User: What surface of the target does this antibody Fv cover?

Model: It covers a patch of strands and adjoining loops on a lactococcin 972 family bacteriocin from the Terrabacteria group. All structures and verdicts on binding here are computed, not measured.

User: These are the sequences.

Target, possibly a single domain: MGLSLVAVCIPTSANAEEVGGWSENEGNYLNPNVVLPRATVKHTGKRETKNISGTTNSRAHGWTTWQGVRHYTTAQMERYYTGKVVTTSGRKYGTSGTEAISPWFKPAYGEDTAAARTYYGR

Starting design: VH: QVQLQQSGTELKKPGASVKISCKATGYTDTNYNIEWIKQRPGHGLEWIGEIQPRNGNTNYNENFKGKATFTANTSSNTVYMQLSSLTSEDSAVYYCARFSDEENGAYWGQGTLVTVSA VL: DIVMTQSQKFMSTSVGDRVSVTCKASQNVLNSVAWYQEKPGQSPKTLIYSASKRASGVPDRFTGSASGTDFTLTITNVQSEDLAEYFCQQQLIAPLTFGGGTKLEIK

The two are predicted to dock like this:
Amino acid sequence: MGLSLVAVCIPTSANAEEVGGWSENEGNYLNPNVVLPRATVKHTGKRETKNISGTTNSRAHGWTTWQGVRHYTTAQMERYYTGKVVTTSGRKYGTSGTEAISPWFKPAYGEDTAAARTYYGR
Amino acid sequence: QVQLQQSGTELKKPGASVKISCKATGYTDTNYNIEWIKQRPGHGLEWIGEIQPRNGNTNYNENFKGKATFTANTSSNTVYMQLSSLTSEDSAVYYCARFSDEENGAYWGQGTLVTVSA
Amino acid sequence: DIVMTQSQKFMSTSVGDRVSVTCKASQNVLNSVAWYQEKPGQSPKTLIYSASKRASGVPDRFTGSASGTDFTLTITNVQSEDLAEYFCQQQLIAPLTFGGGTKLEIK
């Protein structure tokens, strides 16, 4: 096959799976030392809320478009400070658009809420 | 456990079409891609493309554009592949599959034999 | 398209032996390579993903390794049930192409 993949100029370091993410505080970001040829990937993350049985529940929702490259999106709710995952979508793989939605997180009475975060990678 | 159950053997004439089903059982999450693969002697395994049932996103191998069309019915956890304008080159076993990742095991359907003959 | 080449179409071995099935990618695939086992009369089964990570339930005598664009599936202490055809696949750039396969015979 005589085709060349000129759109992939500089690969990241070996086995560097996560490329970037989104958080409420940072917005969209790329992990350190990640280099991508042109802006070929788009990522959107969002916190969603819903009143369920009188309690405000929260979830993370993420979308990634990286056409032709098999990649994942992850959406999850994480404790502030510790980063402990309380709900997660897991990695949602595909070669076109991917979408991840965490389970709703319902804080117990007096429990601190959690941060919504999304991640993407290859 | 997740299982992918495909529809049965198909015998077709050239010029006809065929629609193969792939039903996922044991798990109701439709937010995973289903891959379609063709296996023909002498050609090994060919990736036809994939469909994400939740949002309908598809990606087709260029060699199968115009030949294969994917659809999904999320209420029944079933995806479909239609092959159009059948020729003898389309005679093969067709698999649906979900590929492995860190968090999820791989699953392959049992295969669907399609035979195209005059 | 990325070409995955398995240069050995057939290999023969004996129970208890060590055998290596090789696969070469036509360009860097960032170790996004899977290995599959297809036994006669059965659908393919995933052995390895991400070049070296064993799928759930796969015996530890199956290992995957990588050096640049060269990928190897190694089977130690070969068993009679390892009679199968083995395929590699790159999973980085669509179309997600497969190698041509290597048929392993057990004496």

How are residues named?

Model: Numbering runs sequentially along each chain. Binder residues are marked heavy-chain or light-chain, and unmarked ones are the target's. Each round is compared with the working design, the best so far.

User: What does heavy-chain E50→S do?

Model: This CDR-H2 glutamate rests against G94 and T95, hydrogen bonding to T95's side chain and backbone. The swap is predicted to be severely damaging, and no reliable binding arrangement emerges. Serine is probably too short to reach those partners.

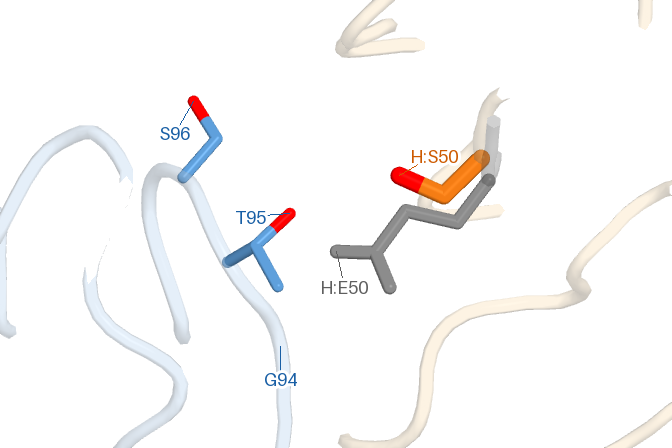
Heavy-chain E50→S is overlaid on the starting pose near G94, T95 and S96, with the old side chain gray, the new one orange and target residues blue. Only one of the repeated predictions is pictured each time, with dashes for its possible hydrogen bonds; the description keeps to bonds found in a majority of the models.

User: And light-chain Q91→E?

Model: The glutamine, in CDR-L3, hydrogen bonds to R70. The modelled interaction gets stronger, so this becomes the working design. Glutamate only grazes R70, though its negative charge plausibly suits the arginine. Heavy-chain S100 gains a backbone hydrogen bond to R70, and heavy-chain E102 replaces heavy-chain E103 against R91.

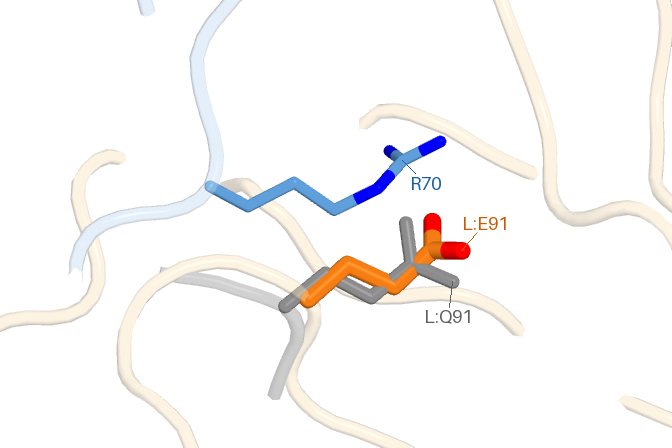
Light-chain Q91→E is shown with R70.

User: What about heavy-chain S100→G?

Model: This CDR-H3 serine makes that backbone bond to R70. The result is a predicted loss. Glycine hardly meets R70, although light-chain E91 gains a salt bridge there. Glycine's flexibility may loosen the loop.

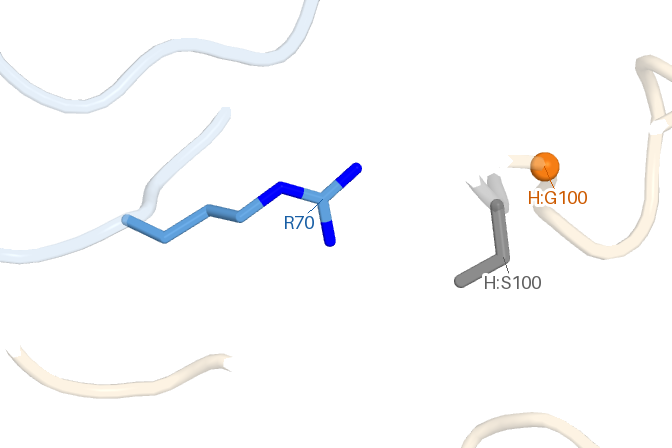
Heavy-chain S100→G appears beside R70.

User: How does heavy-chain N59→P fare?

Model: The CDR-H2 asparagine hydrogen bonds to T95's backbone and side chain. The modelled interaction gets much weaker. Proline still touches T95 but cannot donate hydrogen bonds, a likely cause. The binder shifts, and CDR-L3 loses packing against V69 and T95.

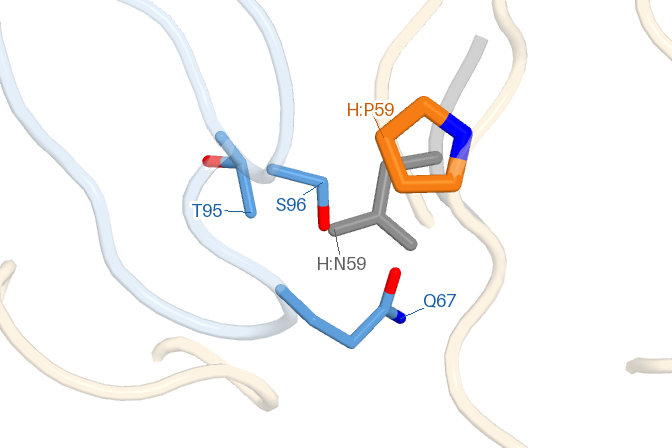
Heavy-chain N59→P is drawn with Q67, T95 and S96.

User: What happens with light-chain I93→V?

Model: The isoleucine, in CDR-L3, lies against V69. Shortening it is predicted to be damaging. Valine keeps that contact, while heavy-chain N31 loses its packing on K92 and light-chain L92 leaves R122. The local contacts don't explain the loss.

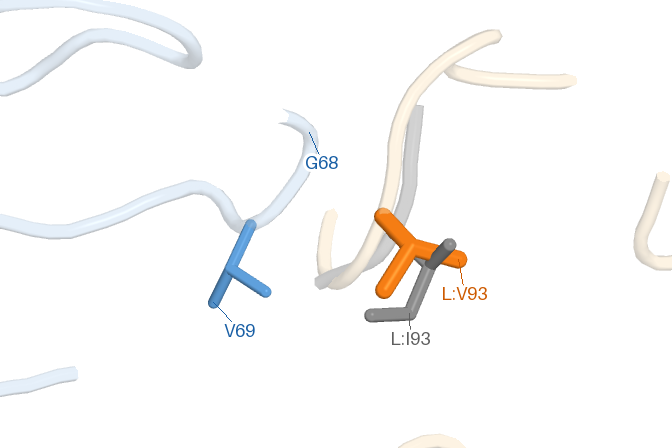
Light-chain I93→V sits beside G68 and V69.

User: And its neighbour, light-chain L92→P?

Model: This leucine touches R122 and forms a backbone-to-backbone hydrogen bond with R70. A large predicted loss follows, with no dependable pose. Proline lacks a backbone NH and restricts the loop's shape, either of which could break the pairing with R70.

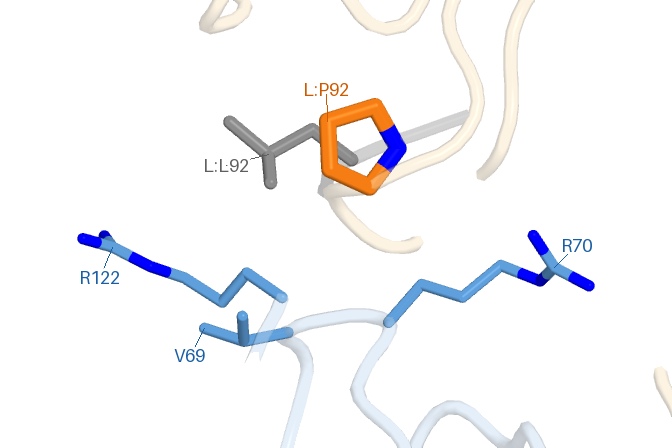
Light-chain L92→P is overlaid on the working design's pose near V69, R70 and R122.

User: What does light-chain L96→F do?

Model: This CDR-L3 leucine nestles against T95. The swap is predicted to be strongly damaging. Phenylalanine reaches G68 and T95, but the binder moves and light-chain L92 loses its backbone bond to R70. The ring may be too bulky here.

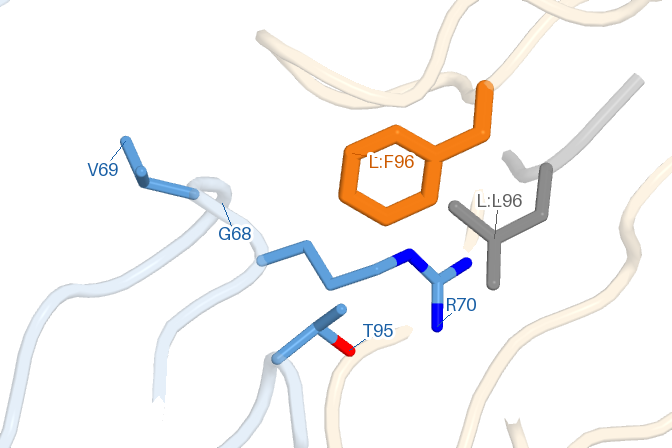
Light-chain L96→F is shown with G68, V69, R70 and T95.

User: What about heavy-chain N31→S together with heavy-chain F99→Y?

Model: The CDR-H1 asparagine leans on K92 and hydrogen bonds to E99's backbone, while the CDR-H3 phenylalanine just brushes R70. The pair is predicted to be advantageous and joins the working design. Serine hydrogen bonds to K92, and tyrosine settles against Y93. Heavy-chain N33 gains a bond to Y93's backbone and heavy-chain W47 meets T95, though other CDR-H3 contacts disappear. A closer fit along the strand may be responsible, but neither swap can be credited alone.

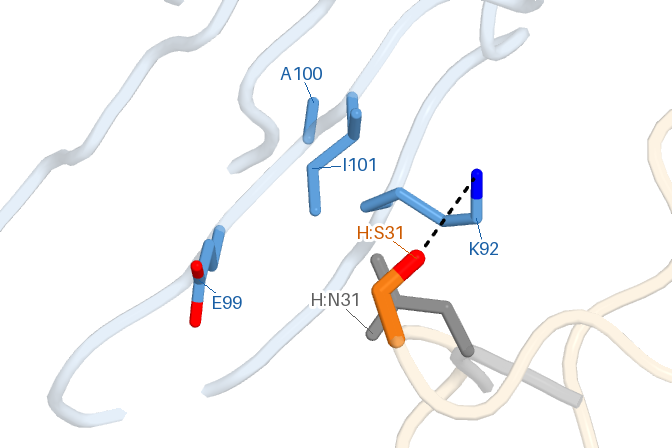
Heavy-chain N31→S appears with K92, E99, A100 and I101.

User: And heavy-chain S31→R with light-chain A94→S?

Model: Heavy-chain S31 bonds to K92. The CDR-L3 alanine sits against G68 and T95, pairing its backbone with G68's. Together the swaps make the modelled interaction far weaker. The new serine keeps alanine's contacts, while arginine lies on K92 and I101 without the hydrogen bond. A positive charge beside lysine could be costly, but the two effects aren't separable.

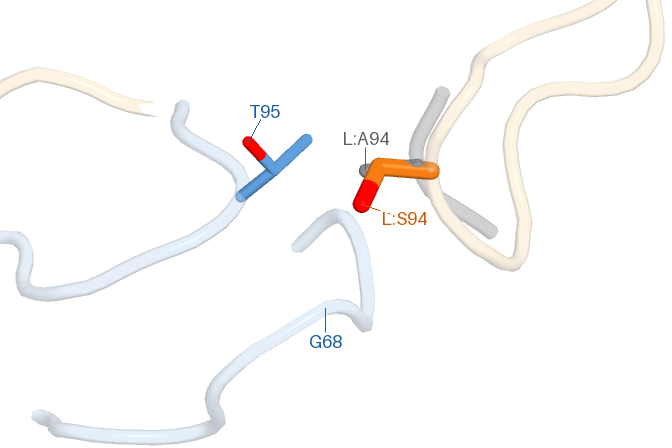
Light-chain A94→S is drawn beside G68 and T95.

User: How do heavy-chain N55→F and light-chain S50→I fare together?

Model: The CDR-H2 asparagine hydrogen bonds to E99, and the CDR-L2 serine skims E17. This round brings a predicted loss. Phenylalanine contacts W63 and E99, isoleucine contacts N15, and heavy-chain N33 trades its backbone partner Y93 for G97. Putting hydrophobic groups against polar residues may hurt, though either swap could be responsible.

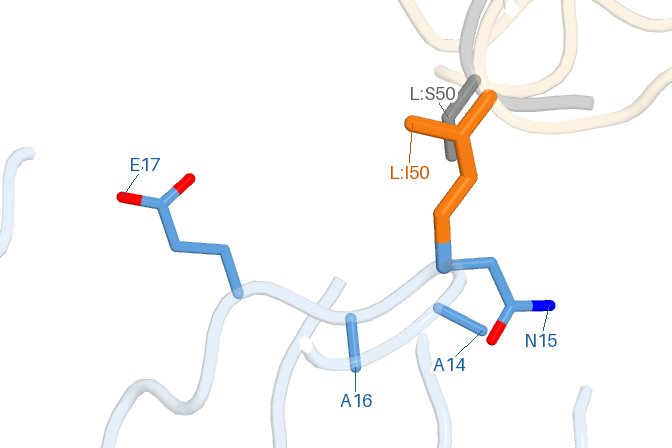
Light-chain S50→I is shown near A14, N15, A16 and E17.

User: What happens with heavy-chain Q52→L?

Model: This CDR-H2 glutamine makes only glancing contact with T98 and E99. The swap gives a predicted gain and is carried forward. Leucine packs against T98, heavy-chain N33 adds contact with G94 and a bond to G97's backbone, and heavy-chain E50 bonds to S96's backbone. Leucine probably fits threonine's nonpolar portion, helping nearby polar groups settle.

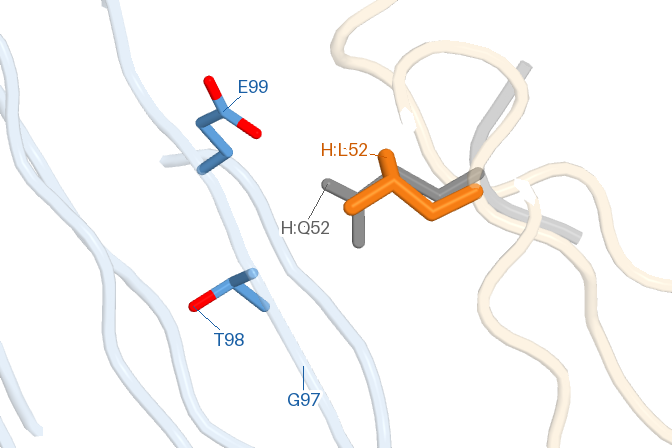
Heavy-chain Q52→L appears with G97, T98 and E99.

User: What about heavy-chain N33→D with heavy-chain Y99→W?

Model: The CDR-H1 asparagine covers G94 and bonds to the backbones of Y93 and G97, while the tyrosine rests on Y93. The combination is predicted to be severely damaging, leaving no trustworthy pose. Aspartate lacks asparagine's hydrogen bond donor, and tryptophan may crowd the site. Either could account for it.

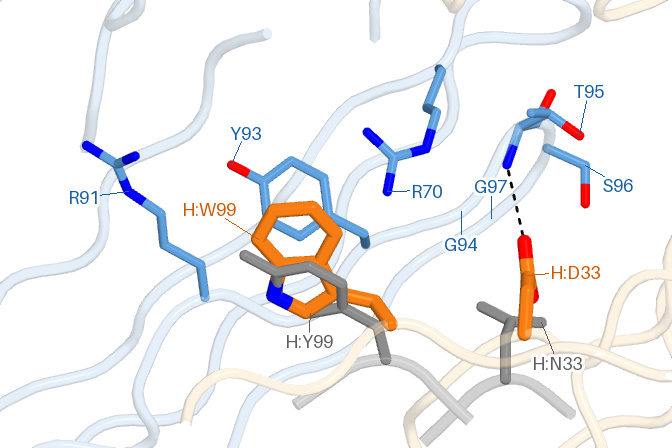
Heavy-chain N33→D and Y99→W are drawn with R70, R91 and Y93 through G97.

User: And heavy-chain N33→L with heavy-chain D101→F?

Model: The asparagine has those same contacts. The CDR-H3 aspartate lies against G90 and R91, making a salt bridge and a backbone hydrogen bond with R91. The modelled interaction weakens sharply. Leucine retains G94 and phenylalanine touches R91 and Y93, but the polar links vanish, as do CDR-H2's bonds to S96. Packing apparently cannot replace them, though each swap's share is unknown.

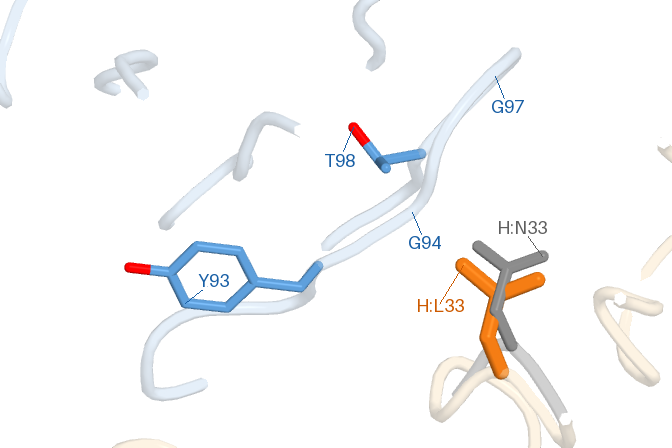
Heavy-chain N33→L is shown among Y93, G94, G97 and T98.

User: What does light-chain I93→R do?

Model: The isoleucine still rests on V69. Arginine is predicted to be tolerated, with about the same outcome, and the working design stays as it is. The new side chain scarcely reaches G68 or V69, so packing there seems dispensable, and valine's earlier loss remains unexplained.

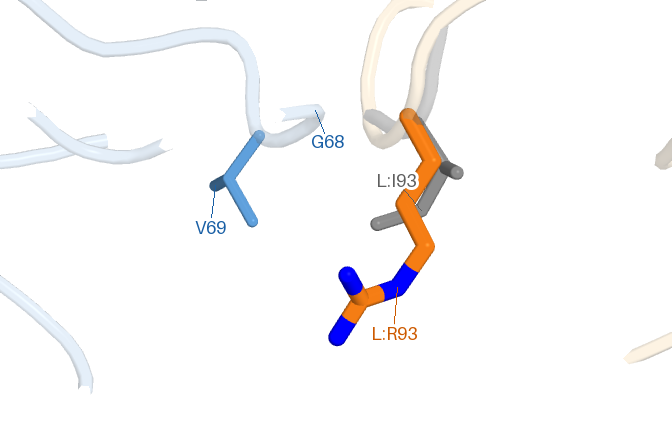
Light-chain I93→R appears near G68 and V69.

User: How does light-chain L96→F fare in the present working design?

Model: The leucine now contacts both R70 and T95. The predicted loss is again large, this time without a credible pose. The same result in two backgrounds suggests there is little room for a ring.

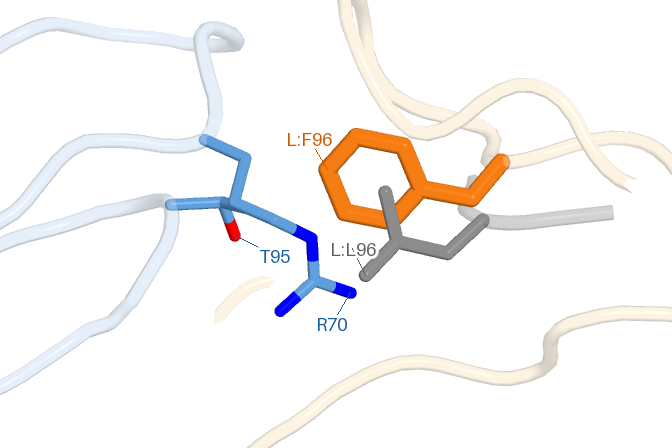
Light-chain L96→F is drawn with R70 and T95.

User: Which design comes out best overall?

Model: The one carrying light-chain Q91→E and heavy-chain N31→S, Q52→L and F99→Y. Its modelled interface is confident, and its predicted binding is far better than the starting design's.

Its sequence is: VH: QVQLQQSGTELKKPGASVKISCKATGYTDTSYNIEWIKQRPGHGLEWIGEILPRNGNTNYNENFKGKATFTANTSSNTVYMQLSSLTSEDSAVYYCARYSDEENGAYWGQGTLVTVSA VL: DIVMTQSQKFMSTSVGDRVSVTCKASQNVLNSVAWYQEKPGQSPKTLIYSASKRASGVPDRFTGSASGTDFTLTITNVQSEDLAEYFCQQELIAPLTFGGGTKLEIK

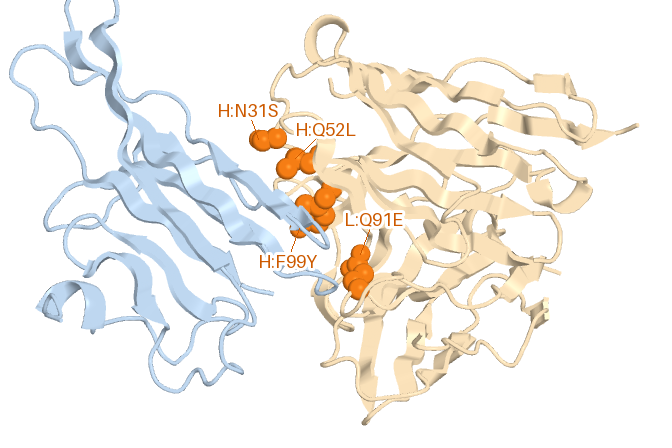
The whole final complex shows the target in pale blue and the binder in pale orange, with side chains that differ from the start as orange spheres.

User: What does this target want from a binder?

Model: The predictions favor hydrogen bonding along the stretch from Y93 to G97, where much of the target's backbone is available. Heavy-chain E50 and N59 hold T95 and appear to need polar side chains with enough reach. Heavy-chain N33 also bonds to this backbone, though it is only swapped in pairs.

Around that core, they favor acidic partners for the basic residues: light-chain E91 for R70 and, on less direct evidence, heavy-chain D101 for R91 and heavy-chain D29 for K92. Moderate hydrophobic packing suits T98, through heavy-chain L52, and T95, through light-chain L96. A small polar heavy-chain S31 beside K92 and an aromatic heavy-chain Y99 against Y93 are favored as a pair. CDR-L3 should keep its backbone pairing with G68 and R70, while light-chain position 93 accepts arginine but does worse with valine.

The predictions disfavor serine at heavy-chain 50, glycine at heavy-chain 100, proline at heavy-chain 59 or light-chain 92, and phenylalanine at light-chain 96. The paired swaps also caution against arginine beside K92 and against trading established polar bonds for hydrophobic bulk.